# Reshaping a minibinder for a Fido domain-containing protein

The target is a Fido domain-containing protein from Actinomycetes.

Target sequence: MLAGNTPVLVHNTGPACGLGGFKAGVTPDEITGINRGFGGETLLSGSPENTMINASRYNSFWDKSAVVIRDIAGSHMFNNGNKRTAQAVVEQLMERNGVTSGPTSQDLRSVIDRVGKGQLHSIDDISSALRGY

Starting binder: MTKEEFLEKAEKLFEDEAKELRAYVRKKKGKYSKEAEREMKASRKAYRREGHKLFRQTGGNLEEEFDRIMKRALREFLAIIEKFKRR

Here is the predicted structure of the unmutated complex.
């Protein structure tokens, strides 16, 4: 039924549907798998599941994405690969949700670097940076 | 919050920002310094956060209006900074 609306997106029937309040989310297992690919092994702070809960408290795609970046890169969720994990997750969210108007990969990396360095803290500031204002 | 209420409050907020920034430049007699720019950027950041607070009061509605106003505010800020640097 809903496959005709967005045939390349599985936002209504997939295991990631609605996670974090995204139409097409990313599962905690996917986040952990992405991080393992970047050399991560263990959680240091928070969890992918808690990040999805935190993201669900915001209404806009960019506020939710800011939560993902803050929780993974800002809070150093994993023992390794946090910046690359955060970038890959947000890029996958952009792709899965059909977001074509947003930061380039280079701009996204720049925002994530600033968050990891403690130069951006709040959801408002991260979201503004992602939106270009 | 209604669309009209949001637009009125958000436009007033950023009109106040521009007025404050221009007054600050006048207080510095137009003499640019990195310290002055840093203070103007801090004020910009505070006003931006107030804009987000207003937007949240819409329940996340009116995103197009929010985006337009915030980008206009940034453009005005950058214009003031550029003029300050050039004299």

Every structure and binding effect here is computed, not measured.

## H52E, D67W and M70Y

Does predicted binding go down after the binder replacements H52E, D67W and M70Y? Yes, it does, so the starting design remains the running best.

H52, on binder helix 2, hydrogen-bonds to target S128 and the backbone of target D124, while D67 and M70, on helix 3, rest against target Y133. The variant cannot be placed reliably. Acid repulsion near D124 or crowding around Y133 could be responsible.

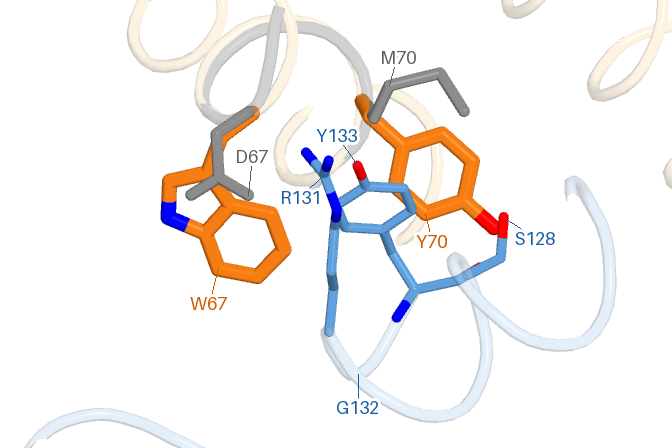
D67W and M70Y are overlaid on the earlier pose, with old side chains gray, new ones orange, and target S128, R131, G132 and Y133 blue. Only one of the repeated predictions is pictured each time, with dashes for its possible hydrogen bonds; the text counts only contacts that most of the models share.

## F55Y, F66G and D67I

Do F55Y, F66G and D67I give better predicted affinity than the running best has? No, poorer affinity.

Binder F55, on helix 2, and F66, on helix 3, only graze target R131, and D67 lies against target Y133. Afterwards, no dependable binding arrangement emerges. Glycine may loosen helix 3, though its effect is not isolated.

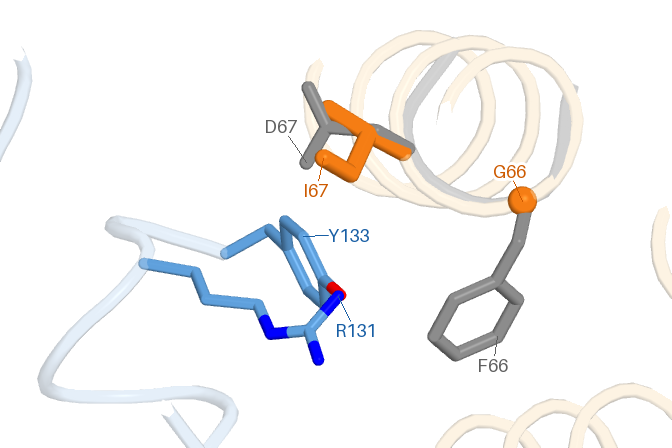
D67I and F66G are laid onto the earlier pose beside target R131 and Y133.

## E63R, F66H and K71Q

What happens to modelled affinity when E63R, F66H and K71Q enter helix 3? It falls.

Binder E63 forms a salt bridge with target R131, and K71 leans on target Y133. The variant's placement is uncertain. Arginine at 63 would turn attraction into repulsion, a plausible cause, but the other replacements may contribute.

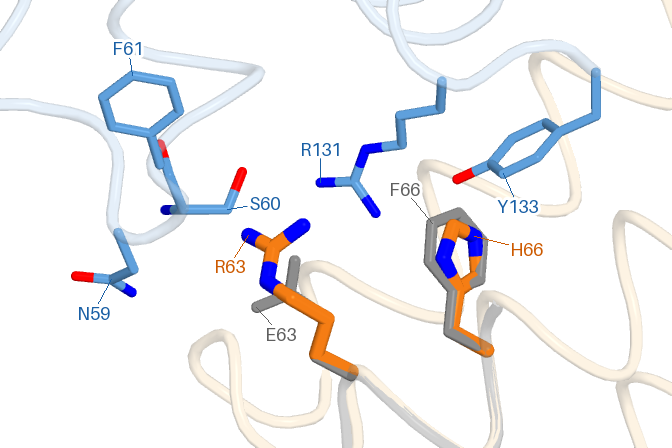
E63R and F66H appear on the earlier pose with target N59, S60, F61, R131 and Y133.

## K45Q, R48A and F66S

Up, down or flat: where do K45Q, R48A and F66S send predicted binding? Down.

K45 and R48, on binder helix 2, form salt bridges with target D125, and R48 also touches target S128. Neutral glutamine and alanine cannot keep those charge pairs, and the variant finds no convincing fit. F66S may share the blame.

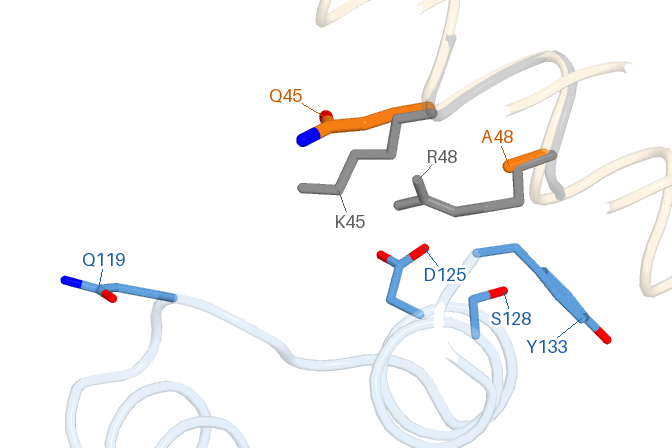
K45Q and R48A are superimposed on the earlier pose near target D125, S128 and Y133.

## F66V

What is the computed verdict on F66V alone? Unfavorable, with weaker binding expected.

Binder F66 merely brushes target R131 and Y133, yet valine leaves the complex ill defined. Such light contacts do not explain the loss. Perhaps the ring supports the binder's own fold, which would fit the setbacks involving glycine, histidine and serine here.

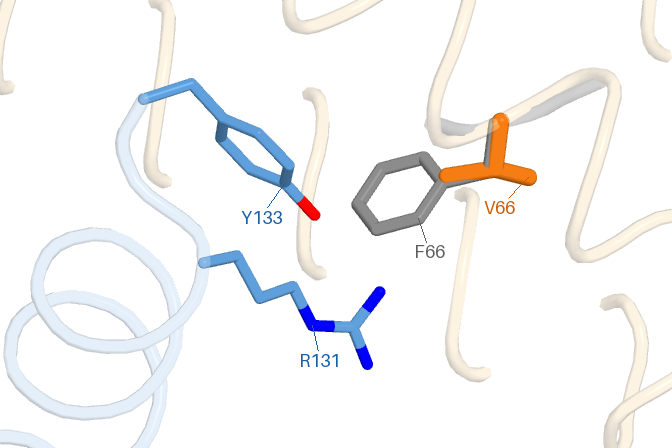
F66V is set on the earlier pose beside target R131 and Y133.

## H52S

Does predicted binding drop after H52S? No, it stays about level, and the replacement is not kept.

Serine still sits against target D124 but gives up histidine's hydrogen bonds to that residue's backbone and to target S128. Those bonds therefore seem dispensable.

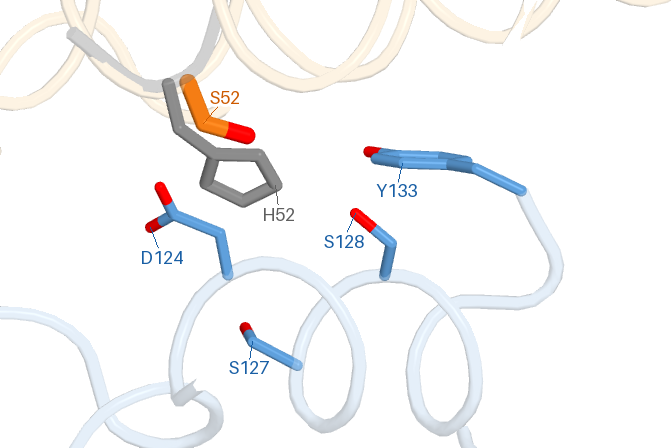
H52S is shown with target D124, S127, S128 and Y133.

## G59H, M70W and K71W

Do G59H, M70W and K71W beat the running best in modelled affinity? No, they fall short.

G59, in a binder loop, hydrogen-bonds through its backbone to target N59, while binder M70 and K71 lie against target Y133. The variant has no trustworthy placement. Neighboring tryptophans may be too bulky around the tyrosine, though this round cannot separate them from the loop change.

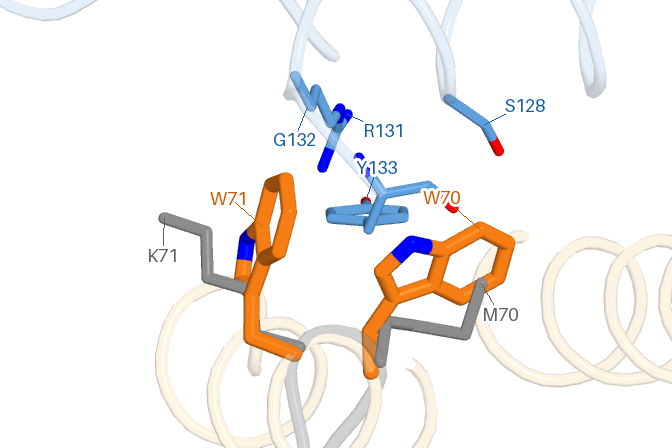
M70W and K71W are overlaid on the earlier pose near target S128, R131, G132 and Y133.

## G59L

What happens to predicted affinity when G59L is introduced? It rises, and this variant becomes the running best.

The binder's backbone hydrogen bond to target N59 disappears, and leucine makes no lasting contact in its place. The contacts do not explain the gain.

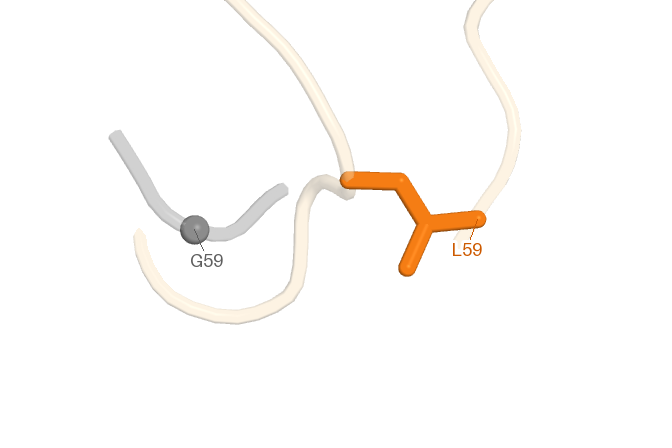
G59L is shown with the old binder laid onto the new pose and no target residue close enough to draw.

## H52G

Up, down or flat: how does H52G move computed binding? Down, so histidine stays.

Histidine's contacts with target D124 and S128 give way to an uncertain arrangement. Why might serine be tolerated when glycine is not? Serine retains a side chain to touch D124, whereas glycine has none and tends to destabilize helices.

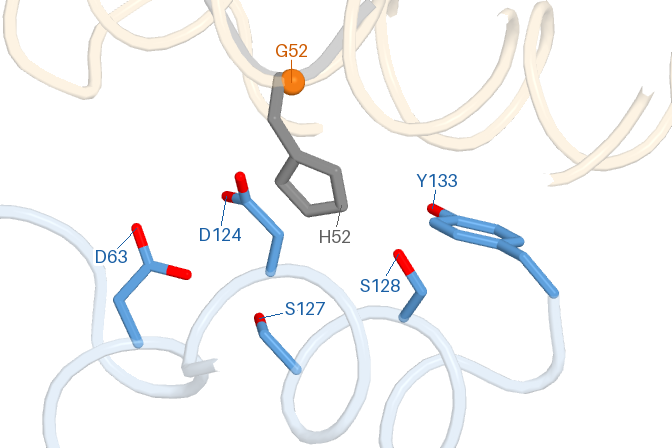
H52G is shown with target D63, D124, S127, S128 and Y133.

## S43K, K71R and L74M

What is the verdict on S43K, K71R and L74M? Favorable: predicted binding is stronger, and all three join L59 in the running best.

Binder K71 touches target Y133 but holds its positive charge near target R131. Arginine, though also positive, reaches farther and hydrogen-bonds to R131's backbone while keeping the tyrosine contact. M74 rests on Y133 as leucine does. On helix 2, position 43 has no persistent target contact before or after, but binder R44 gains a hydrogen bond to Y133's backbone. The new bonds plausibly help, although no single replacement can claim the credit.

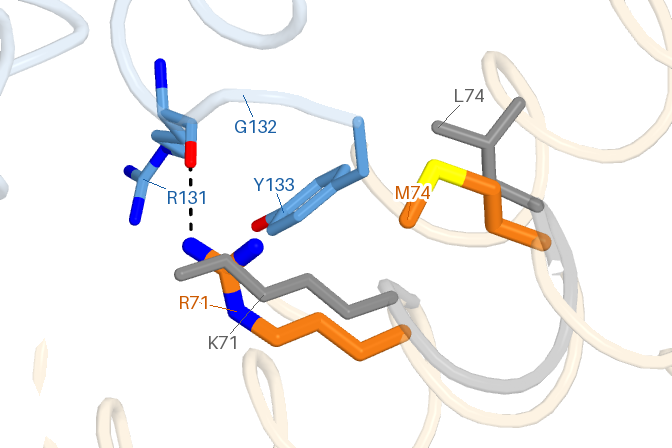
K71R and L74M are shown beside target R131, G132 and Y133.

## R56Q

Does modelled binding go down after R56Q? Yes, sharply.

R56, on binder helix 2, forms a salt bridge with target D124. Glutamine can hydrogen-bond but carries no charge, and the variant cannot be positioned with confidence. The charge pair appears to be an anchor.

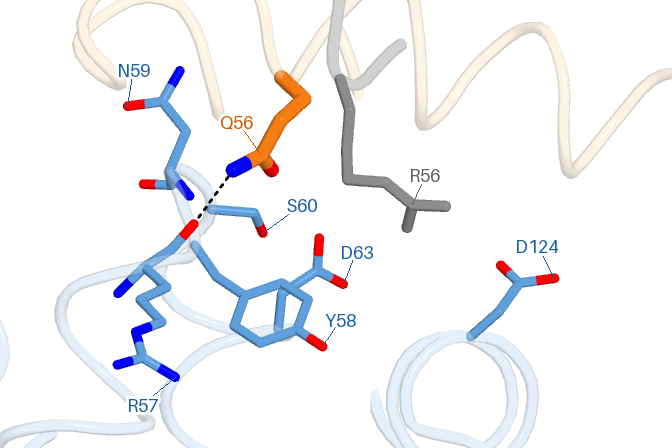
R56Q is shown with target residues including Y58, D63 and D124.

## M74S

Does M74S give better predicted affinity than the running best has? No, far poorer.

Methionine lies against target Y133, which serine scarcely reaches. Binder R44 also loses its hydrogen bond to Y133's backbone, and binder D67 loses its packing against that residue. A large hydrophobic side chain at 74 probably steadies the tyrosine for its other partners.

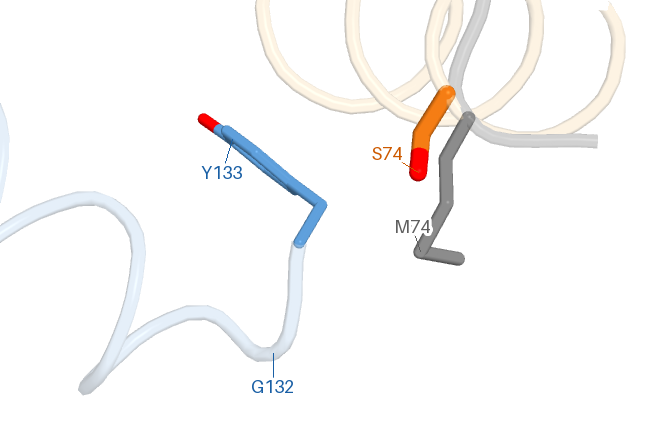
M74S is shown beside target G132 and Y133.

## L59G

What happens to computed affinity when L59G restores the loop's glycine? It rises, giving a new running best.

Binder L59 by now just skims target N59, and glycine recovers the backbone hydrogen bond to it. Yet the opposite replacement is also a gain in the earlier round, so this bond cannot explain both results. The preference may depend on the intervening replacements, or reflect variability in the predictions.

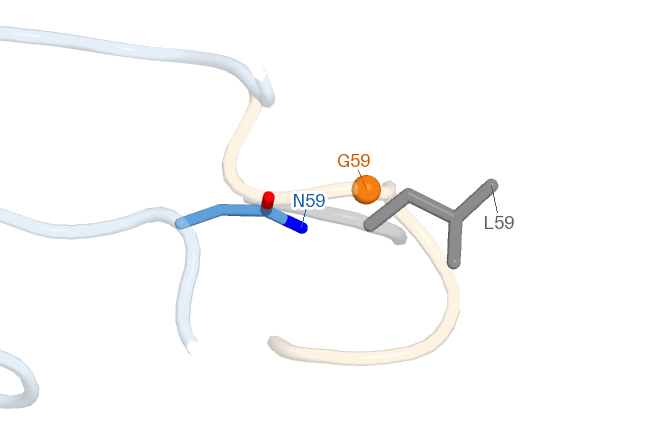
Binder L59G is shown beside target N59.

## R48M, F55L and R71K

Up, down or flat: what do R48M, F55L and R71K do to predicted binding? Down, by a wide margin.

Methionine at 48 still touches target S128 but loses arginine's salt bridge to D125 and hydrogen bond to Y133's backbone. F55 rests on target S60, whereas leucine only grazes target R131. Lysine at 71 keeps the Y133 contact without bonding to R131's backbone, and binder D67 loses a salt bridge to R131.

Binder R49, R56 and F66 gain contacts with target D124, D63 and Y133 respectively, apparently too little to compensate. Which replacement costs most is unresolved.

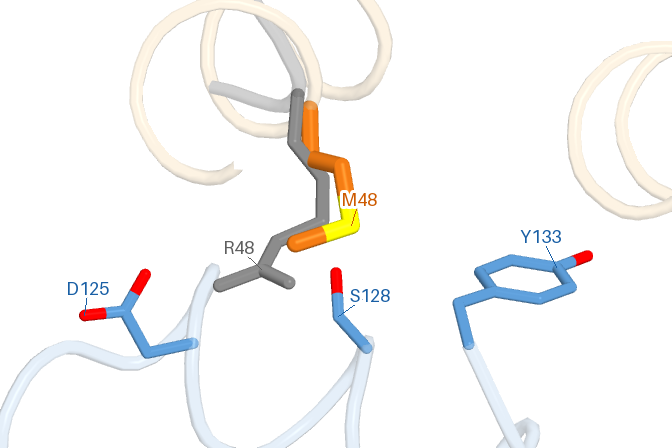
R48M is shown with target D125, S128 and Y133.

## R56D

What is the verdict on R56D? Strongly unfavorable, with much weaker binding predicted.

The salt bridge partner of target D124 becomes an acid itself, and no reliable complex emerges. Repulsion is plausible, but since neutral glutamine also fares badly, losing arginine's charge and reach may be enough.

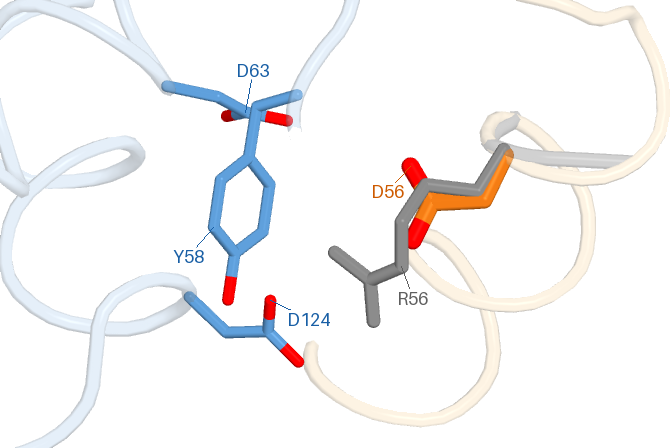
R56D is laid onto the earlier pose near target Y58, D63 and D124.

## R71D

Does expected binding fall after R71D? Yes, steeply.

Binder R71 bonds to the backbone of target R131 and lies along target Y133. Aspartate is short and cannot donate that hydrogen bond, which may explain why the variant lacks a settled placement.

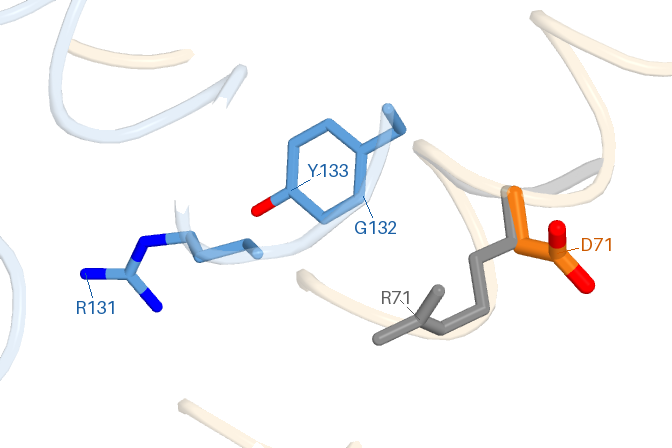
R71D is overlaid on the earlier pose beside target R131, G132 and Y133.

## N61D

Does N61D improve on the predicted affinity of the running best? No, it is about equal, and N61 stays.

Neither residue at this binder loop position holds a steady contact with the target, so the added charge probably has little to act on.

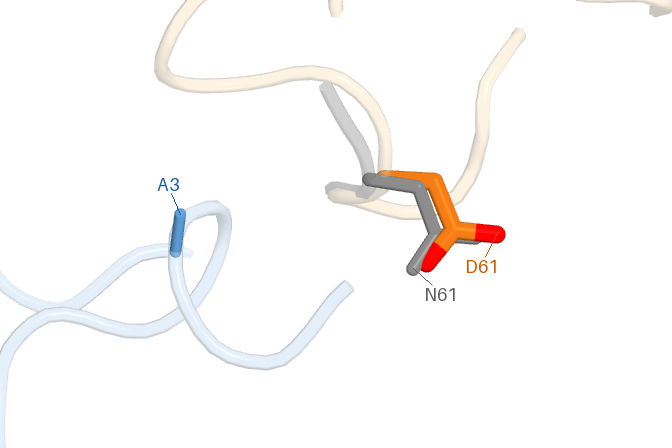
N61D is shown with target A3.

## S43K, K71R and L74M in the final design

The overall best carries S43K, K71R and L74M, with glycine back at 59. It is predicted to bind far better than the starting design, and its interface is modelled with confidence.

Final binder: MTKEEFLEKAEKLFEDEAKELRAYVRKKKGKYSKEAEREMKAKRKAYRREGHKLFRQTGGNLEEEFDRIMRRAMREFLAIIEKFKRR

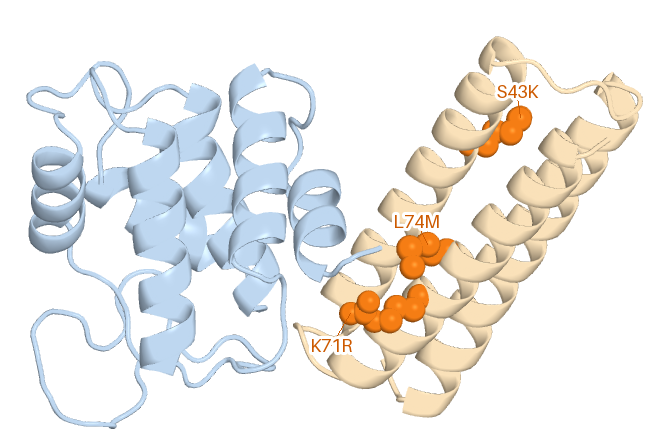
The whole final complex shows the target in pale blue, the binder in pale orange, and the S43K, K71R and L74M side chains as orange spheres.

So what does this target want from a binder? Along helix 2, the predictions favor positive side chains facing target acids: R56 for D124, and R48 and R49 for D125, which K45 also touches. R56 has the clearest individual support. Binder R44 and R48 bond to the backbone of target Y133, F55 rests on target S60, and position 52 accepts histidine or serine.

Along helix 3, they favor acidic E63 and D67 opposite target R131, and long side chains around target Y133: M70, a hydrophobic residue such as M74, and R71, which also bonds to R131's backbone. Phenylalanine is preferred at binder position 66 despite its light contact. In the binder loop, 59 shows no consistent preference between glycine and leucine, and 61 tolerates aspartate.

The predictions argue against neutralizing or reversing the charge at 56, placing aspartate at 71, shrinking 66 or 74, and putting glycine at 52. Bulky aromatics at 67, 70 and 71, and the loss of the original charges at 45, 48 and 63, also look unfavorable, though that evidence comes only from combined replacements.